The starting design is a 75-residue helical minibinder that lays its first and third helices against a SWIM-type domain-containing protein from a Nitrososphaerota archaeon.

Target sequence: MMDSREELASHFTHYSKYGNKFPKAIEAVLSGSVKKHTFSPSGRVVLTVVGRDGEEFIDPERPFCSCDNFFFKVLGGGAELCYHLLSYKIASESKRLDTVAFSDEEYASVLSAISRDVLTNMREQRR

Starting binder: QSERQYFRAFYFIYSLAAAAGDDISAEELVKLFEKYRDKVEEEAEEEEEDEEDIIEKVAQKAIDELLERWRRRNR

Computed backbone of the complex, before any changes:
């Protein structure tokens, strides 16, 4: 049985209340865009979601996302979450996180690359 | 406009530091931003850079300092 958009969506219908964020989140999960960067031996984890306009940093525990929607709509009070955070919920619950393993020696380099992408994207999303 | 972009960059860096296990205080991060803001703005007077470029450079310099702290901890 193939993992399809319809099959995945049917398991998470309670998230359809998020409107157009729901199909975006499903697509992000199916495309392997929800990344879990693990670092050994420390056990550190860094989470990102690759979107159309670039990679965003997320921290579901706070919660936080570096994207425009989180900053302007979620923090501004107009929305409960962005599609990046919703995609993490679905990917985590369906065991579809795309895990990439690194050594602790690579930690600063990986964070540097992520932060550079995030900061560049914050320049009003020049796309 | 520019205040909002500085706050956004600041909030991102603060959130990233927390995820990295760095105990930097908000006050310490503000001082770091102010330090690099002064330096970058001095350089920008000679080059006619726009404000968004300045903000990005300030944030990147602040991040680079935090990355060096994190690199030292991982050795």
């Amino acid at each position: 049985m193939m993992d399809s958009r319809e099959e995945l969506a049917s398991h998470f219908t309670h998230y359809s209340k998020y409107g157009n964020k729901f199909p975006k989140a499903i697509e992000a999960v199916l495309s392997g865009s929800v990344k879990k960067h693990t670092f050994s031996p420390s056990g550190r984890v860094v989470l990102t979601v690759v979107g159309r306009d670039g990679e965003e940093f997320i921290d579901p525990e706070r919660p936080f996302c570096s994207c425009d929607n989180f900053f302007f709509k979620v923090l501004g009070g107009g929305a409960e979450l962005c599609y990046h955070l919703l995609s993490y919920k679905i990917a985590s619950e369906s065991k579809r996180l795309d895990t990439v393993a690194f050594s602790d020696e690579e930690y600063a380099s990986v964070l540097s690359a992520i932060s550079r992408d995030v900061l560049t994207n914050m320049r009003e999303q020049r796309r | 406009q520019s205040e909002r972009q500085y706050f956004r960059a600041f909030y991102f860096i603060y959130s990233l530091a927390a995820a990295a296990g760095d105990d930097i205080s908000a006050e310490e991060l503000v001082k770091l931003f102010e330090k690099y803001r002064d330096k970058v703005e001095e350089e920008a007077e000679e080059e006619e850079e726009d404000e968004e470029d300045i903000i990005e450079k300030v944030a990147q310099k602040a991040i680079d300092e935090l990355l060096e702290r994190w690199r030292r901890r991982n050795r």

On binder helix 1, Phe12 sits among target Phe57, Phe64, Val118, Leu119 and Met122, while Arg8 pairs with target Asp68. On binder helix 3, Asp53 and Glu56 form salt bridges with target Arg123. All structures and binding outcomes here come from computation, not from measurement. Each round edits the template, meaning the best binder so far.

## Round 1: Leu16 and Glu52

Q: Binder Leu16 touches target Phe57, and Glu52 lies against target Arg123 and Glu124. How does p.Leu16Val + p.Glu52Asp bind compared with the template?

A: More tightly, by prediction, and it becomes the template. Val16 reaches target Leu111 as well as Phe57, while Asp52 withdraws from the like charge of target Glu124. Better packing or less repulsion could explain the gain.

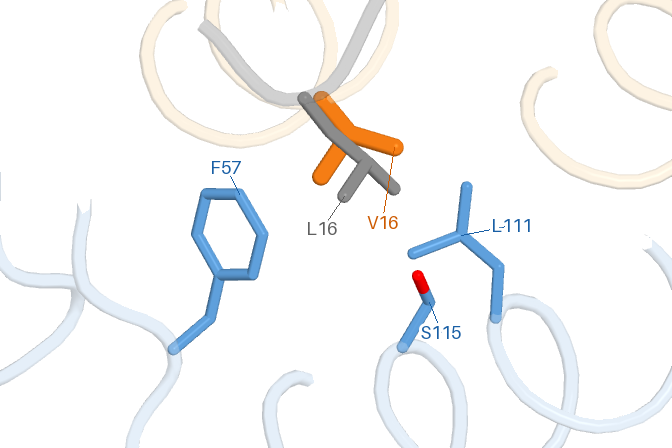
p.Leu16Val with target Phe57, Leu111 and Ser115, showing the old side chain in gray, the new in orange and target residues in blue. The close-ups each come from a single predicted structure, whose polar contacts are dashed; the discussion ignores those that don't recur across predictions.

## Round 2: Glu56

Q: Binder Glu56 touches target Leu119, hydrogen-bonds to Thr120 and pairs with Arg123. Does p.Glu56Leu outperform the template?

A: No, it is predicted to underperform. Leucine meets target Met122 and Arg123, but nonpolar contact probably cannot replace the lost hydrogen bond and salt bridge.

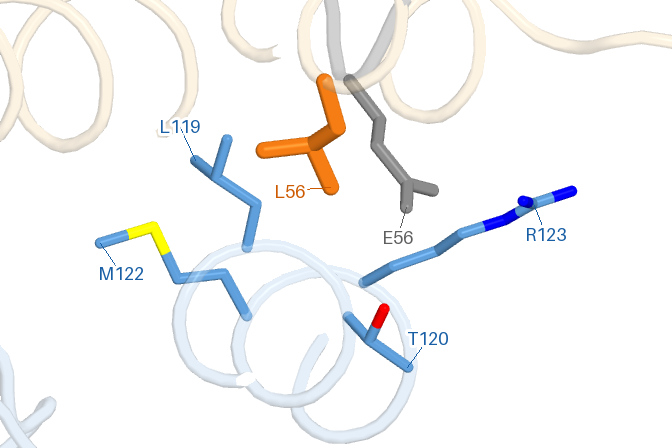
p.Glu56Leu with target Leu119, Thr120, Met122 and Arg123.

## Round 3: Ile13

Q: Binder Ile13, on helix 1, rests against target Leu119. What is the effect of p.Ile13Arg?

A: Strongly negative, as computed. The complex cannot be modelled reliably, so there are no new contacts to read. A long, charged side chain plausibly suits this hydrophobic spot poorly.

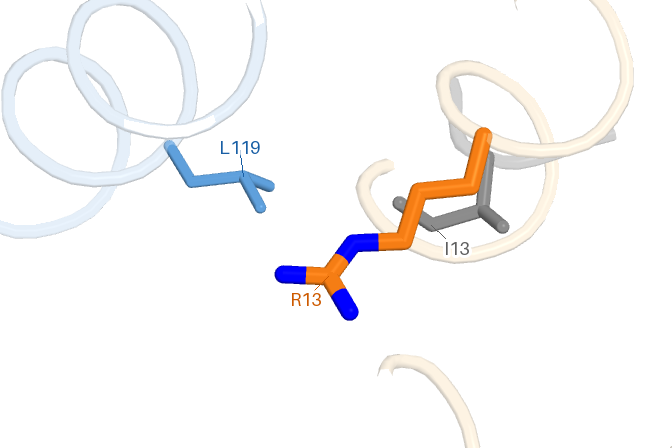
p.Ile13Arg with target Leu119.

## Round 4: Arg4 and Ser15

Q: On binder helix 1, Arg4 grazes target Phe71 and Phe72, and Ser15 touches target Phe64. Does p.Arg4Ile + p.Ser15Ala push affinity up or down?

A: Neither, the prediction suggests, so the template stays. Ile4 leans on target Phe72 and Ala15 keeps the Phe64 contact. The serine hydroxyl seems dispensable.

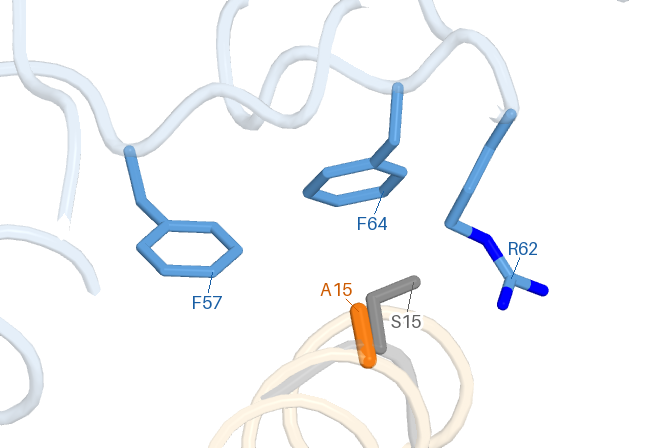
p.Ser15Ala with target Phe57, Arg62 and Phe64.

## Round 5: Ala19 and Gln60

Q: Binder Ala19 skims target Phe57 and Tyr107. Binder Gln60 touches target Arg116 and Leu119, hydrogen-bonding to the arginine's backbone. How does p.Ala19Gln + p.Gln60Leu compare?

A: It is predicted to bind much as the template does, and is set aside. Gln19 settles against target Phe57, while Leu60 keeps both neighbours without the hydrogen bond. A gain and a loss may cancel.

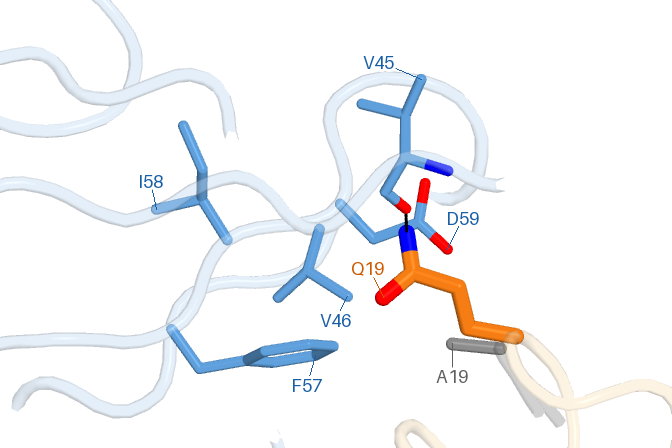
p.Ala19Gln with target Val45, Val46, Phe57, Ile58 and Asp59.

## Round 6: Ala20

Q: Binder Ala20, on helix 1, only just reaches target Arg44, Tyr107 and Leu111. Does p.Ala20Leu beat the template?

A: Yes, predicted binding improves, and the edit is kept. Leu20 nestles against target Tyr107 and Leu111, probably covering hydrophobic surface that alanine leaves exposed.

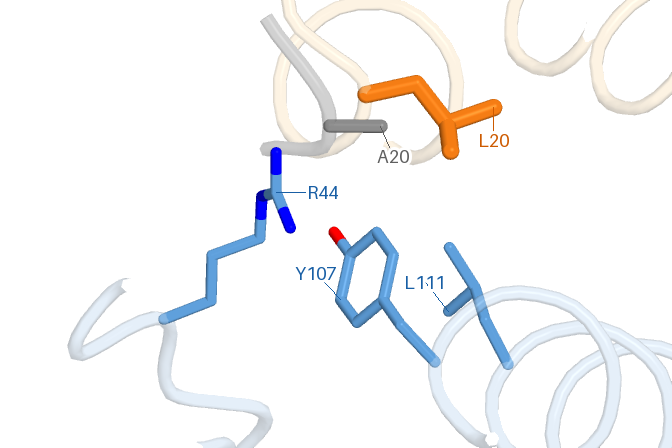
p.Ala20Leu with target Arg44, Tyr107 and Leu111.

## Round 7: Gln1, Arg4, Ala9 and Glu56

Q: In the binder, Gln1's backbone hydrogen-bonds to target Arg126, Arg4 touches target Phe72, Ala9 grazes target Leu119 and Met122, and Glu56 engages target Leu119, Thr120 and Arg123. What is the effect of p.Gln1Arg + p.Arg4Lys + p.Ala9Glu + p.Glu56Asp?

A: Negative, by prediction. Glu9 meets target Leu119, but Arg1, Lys4 and Asp56 make only glancing contacts. Losing the hydrogen bonds to target Arg126 and Thr120 may hurt, as may placing a charge beside leucine; no single edit can be blamed.

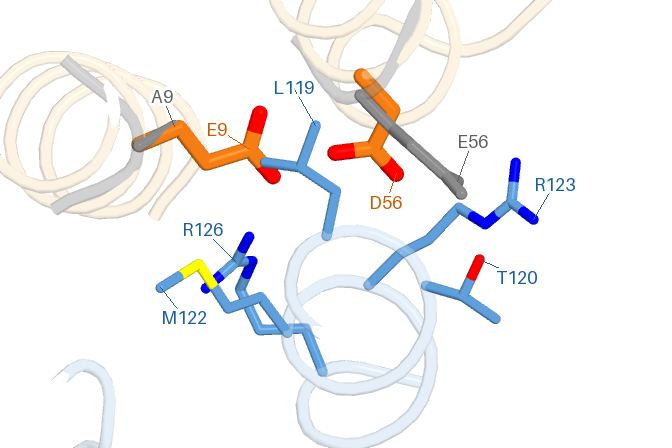
p.Glu56Asp + p.Ala9Glu with target Leu119, Thr120, Met122, Arg123 and Arg126.

## Round 8: Arg4

Q: Binder Arg4 lies against target Phe72. Does p.Arg4Ile alone raise or lower affinity?

A: Computed affinity hardly moves, and arginine stays. Isoleucine touches the same ring, suggesting that either side chain supplies enough nonpolar surface.

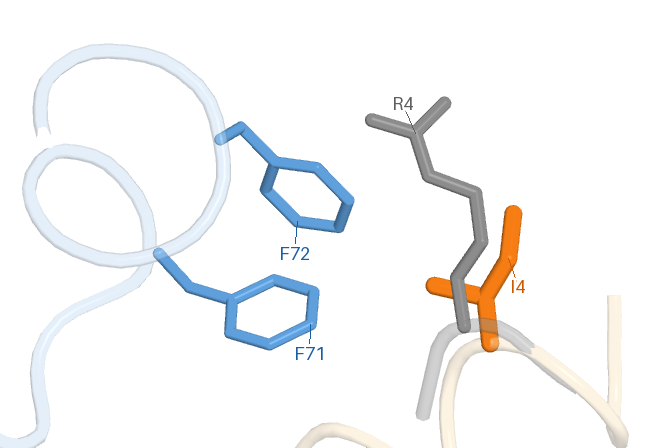
p.Arg4Ile with target Phe71 and Phe72.

## Round 9: Asp52 and Gln60

Q: On binder helix 3, Asp52 touches target Arg123 and pairs with Arg126, while Gln60 meets target Leu119. How does p.Asp52Glu + p.Gln60Glu bind?

A: About like the template, as modelled, so it is not adopted. Both glutamates make only faint contact, and Asp52's salt bridge disappears. A new one between binder Arg4 and target Asp68 may compensate.

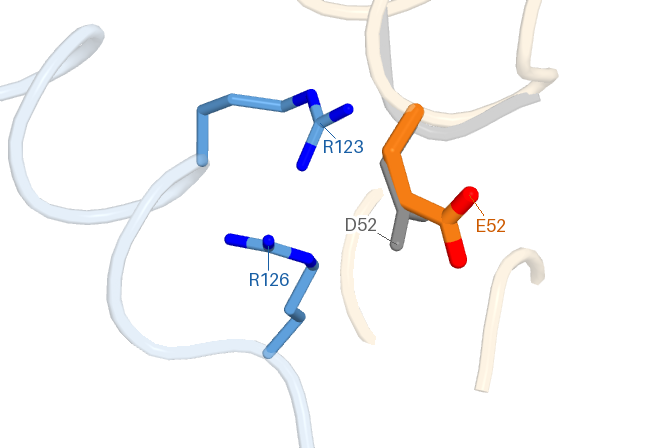
p.Asp52Glu with target Arg123 and Arg126.

## Round 10: Ala9, Phe12, Asp52 and Leu67

Q: In the binder, Ala9 skims target Leu119 and Met122, Phe12 fills its hydrophobic pocket, Asp52 pairs with target Arg126, and Leu67 touches target Ala108 and Ser112. Does p.Ala9Leu + p.Phe12Leu + p.Asp52Trp + p.Leu67Thr outperform the template?

A: No, it is predicted to fall far short. Leu9 and Trp52 add packing, but Trp52 forfeits the salt bridge, Thr67 loses target Ser112, and Leu12 loses target Phe57, Ser66 and Ser115. An underfilled pocket is a likely contributor, though this round cannot isolate it.

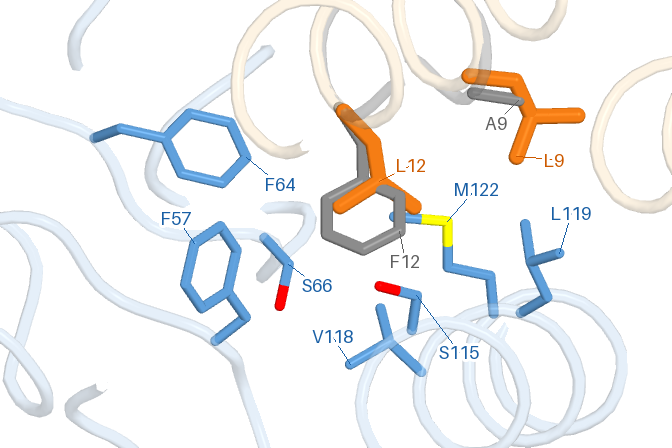
p.Phe12Leu + p.Ala9Leu with target Phe57, Phe64, Ser66, Ser115, Val118, Leu119 and Met122.

## Round 11: Gln1 and Gln5

Q: Binder Gln1 and Gln5 both contact target Arg126, and Gln5 hydrogen-bonds to the backbone of target Met122. What is the effect of p.Gln1Asn + p.Gln5Leu?

A: Positive, by prediction, and both edits carry forward. Asn1 keeps the backbone hydrogen bond to target Arg126, while Leu5 lies against target Met122, Arg123 and Arg126. Packing against methionine and the arginines' carbon chains may outweigh Gln5's lost bond.

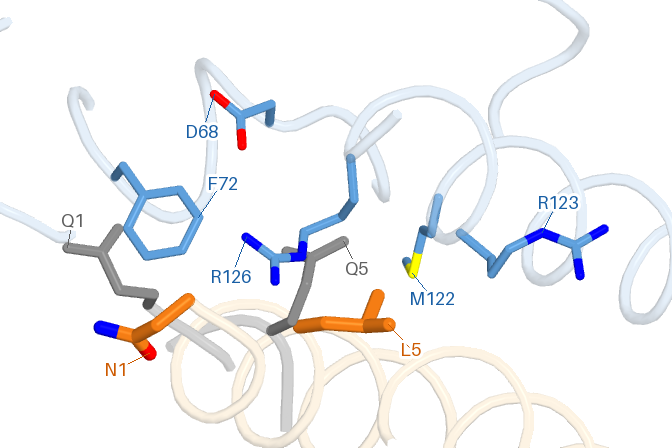
p.Gln5Leu + p.Gln1Asn with target Asp68, Phe72, Met122, Arg123 and Arg126.

## Round 12: Asp53 and Glu56

Q: Binder Asp53 pairs with target Arg123 and Arg127; binder Glu56 pairs with Arg123 and hydrogen-bonds to target Thr120. Does p.Asp53Gln + p.Glu56Gln send affinity up or down?

A: Down, as computed. Both glutamines still touch target Arg123, and Gln56 hydrogen-bonds to it and to Thr120, but their salt bridges are gone. This basic patch appears to want negative charge as well as polarity.

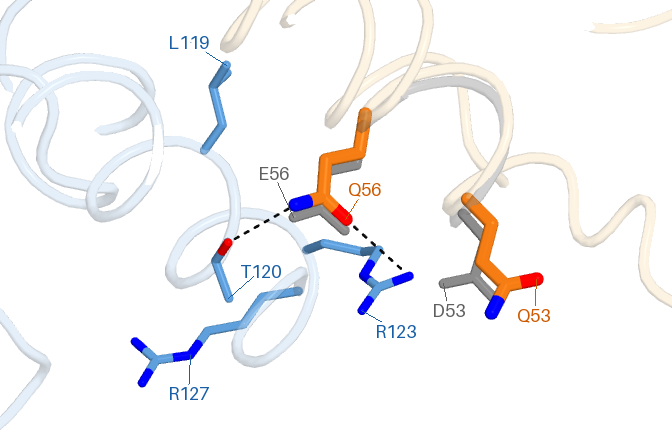
p.Glu56Gln + p.Asp53Gln with target Leu119, Thr120, Arg123 and Arg127.

## Round 13: Val16

Q: Binder Val16 now only brushes target Leu111 and Ser115. How does p.Val16Ile bind compared with the template?

A: About equally, by prediction, so valine stays. Isoleucine fits against target Phe57 and Leu111, but one extra carbon apparently adds too little to matter alone.

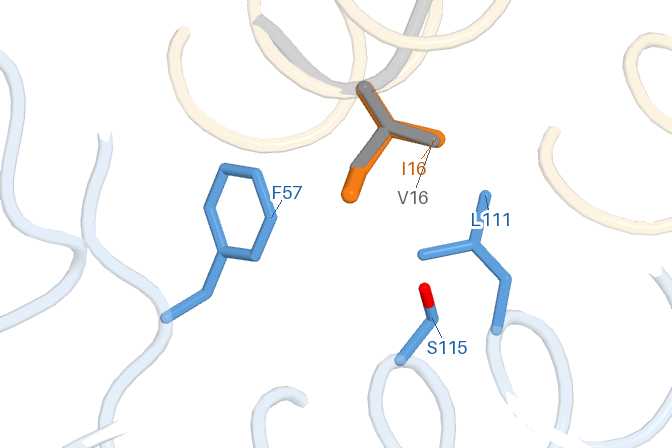
p.Val16Ile with target Phe57, Leu111 and Ser115.

## Round 14: Ala9, Val16, Ala18 and Ala19

Q: These binder helix 1 residues all make light contact: Ala9 with target Leu119 and Met122, Val16 with target Leu111 and Ser115, Ala18 with target Arg62, and Ala19 with target Phe57 and Tyr107. Does p.Ala9Met + p.Val16Ile + p.Ala18Lys + p.Ala19Gln surpass the template?

A: Yes, it is predicted to bind better and becomes the template. Met9 spans target Leu119, Met122 and Arg123, and Lys18 lies along target Arg62. Ile16 and Gln19 both meet target Phe57 and Leu111, and Gln19 hydrogen-bonds to target Tyr107 and the Val45 backbone. Since Ile16 and Gln19 each appear in an earlier neutral variant, the gain may come from the other edits or from the combination.

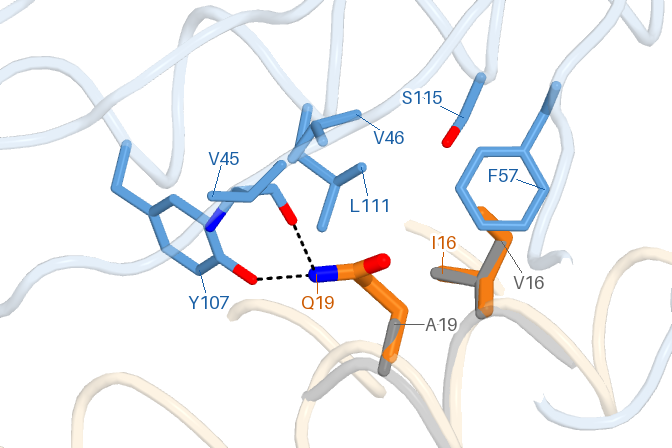
p.Ala19Gln + p.Val16Ile with target Val45, Val46, Phe57, Tyr107, Leu111 and Ser115.

## Round 15: Tyr11

Q: Binder Tyr11 rests on target Phe71 and Leu75. What is the effect of p.Tyr11Asn?

A: Neutral, as modelled, and tyrosine stays. Asn11 scarcely reaches target Phe64, Phe71 and Leu75, so the tyrosine's packing probably contributes little.

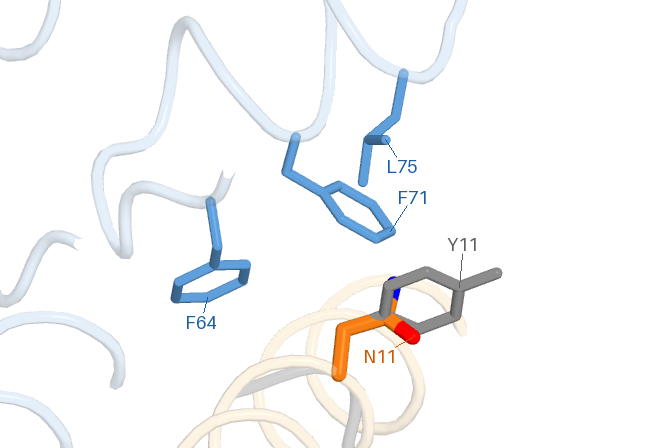
p.Tyr11Asn with target Phe64, Phe71 and Leu75.

## Round 16: Met9 and Lys18

Q: Binder Met9 covers target Leu119, Met122 and Arg123, and Lys18 touches target Arg62. Which way does p.Met9Pro + p.Lys18Glu move affinity?

A: Down, in the prediction. Glu18 gains a salt bridge to target Arg62, but Pro9 retains only target Met122. Proline lacks the backbone NH that a helix uses, so helix strain and lost packing may outweigh the new charge pair.

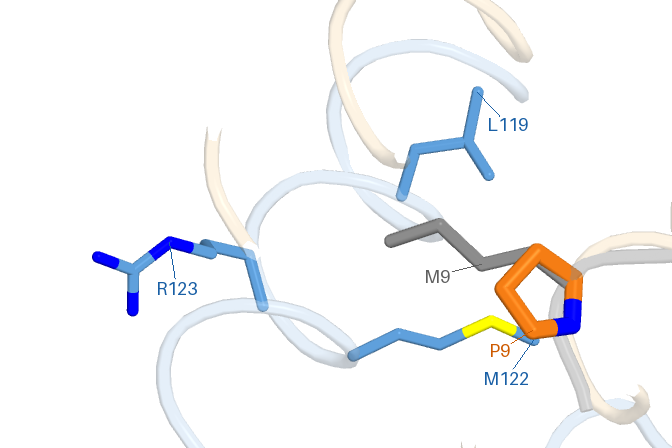
p.Met9Pro with target Leu119, Met122 and Arg123.

## Round 17: Tyr11 and Ser15

Q: Binder Tyr11 contacts target Phe71 and Leu75, and Ser15 meets target Phe64. How does p.Tyr11Asn + p.Ser15Ala bind?

A: On a par with the template, by prediction, so neither edit is kept. Asn11 touches target Phe71 and Ala15 touches target Phe64, again suggesting that both positions tolerate smaller side chains.

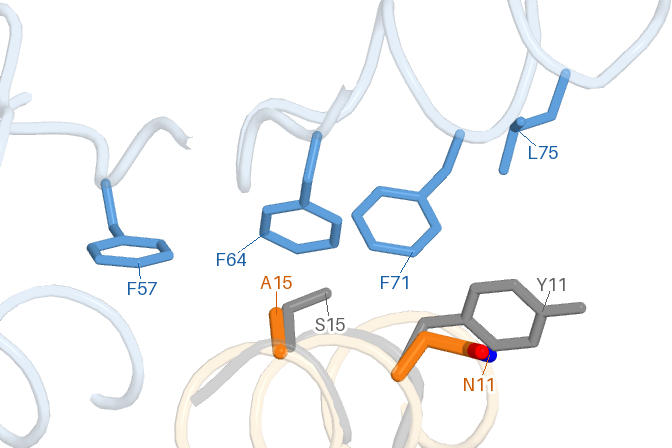
p.Tyr11Asn + p.Ser15Ala with target Phe57, Phe64, Phe71 and Leu75.

## What this target wants

The best design is the template from round 14, predicted to bind far better than the start, with a confidently modelled interface. It carries p.Gln1Asn + p.Gln5Leu + p.Ala9Met + p.Leu16Ile + p.Ala18Lys + p.Ala19Gln + p.Ala20Leu + p.Glu52Asp.

Final binder: NSERLYFRMFYFIYSIAKQLGDDISAEELVKLFEKYRDKVEEEAEEEEEDEDDIIEKVAQKAIDELLERWRRRNR

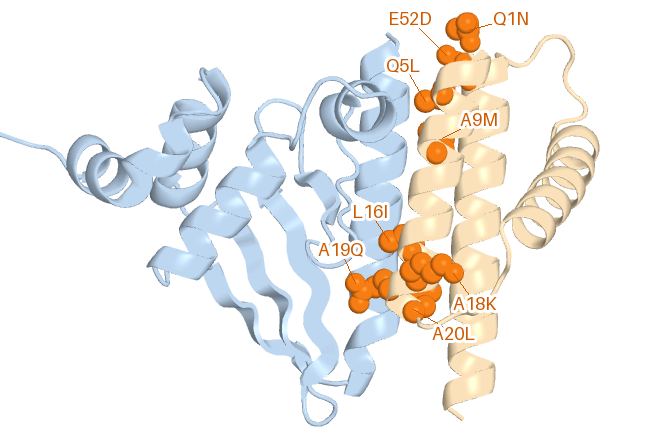
The whole final complex, with the target pale blue, the binder pale orange and side chains that differ from the start as orange spheres.

The predictions favor a well-filled hydrophobic face on binder helix 1: aromatic Phe12 in the central pocket, Ile13 against target Leu119, and Leu20 against target Leu111. Leu20 is the only gain traced to a single edit. Binder Leu5, Met9, Ile16 and the hydrogen-bonding Gln19 extend that face, though they are favored only within combinations.

On binder helix 3, the predictions favor acidic residues at 52, 53 and 56 facing target Arg123, Arg126 and Arg127, with glutamate at 56 long enough to reach target Thr120. Binder Arg8 pairs with target Asp68 but is untested, while binder positions 4, 11 and 15 tolerate some change.

The predictions disfavor arginine at binder position 13 and leucine at 56. On the less direct evidence of combined edits, they also argue against shrinking Phe12, neutralizing the acidic cluster, or placing glutamate or proline at position 9.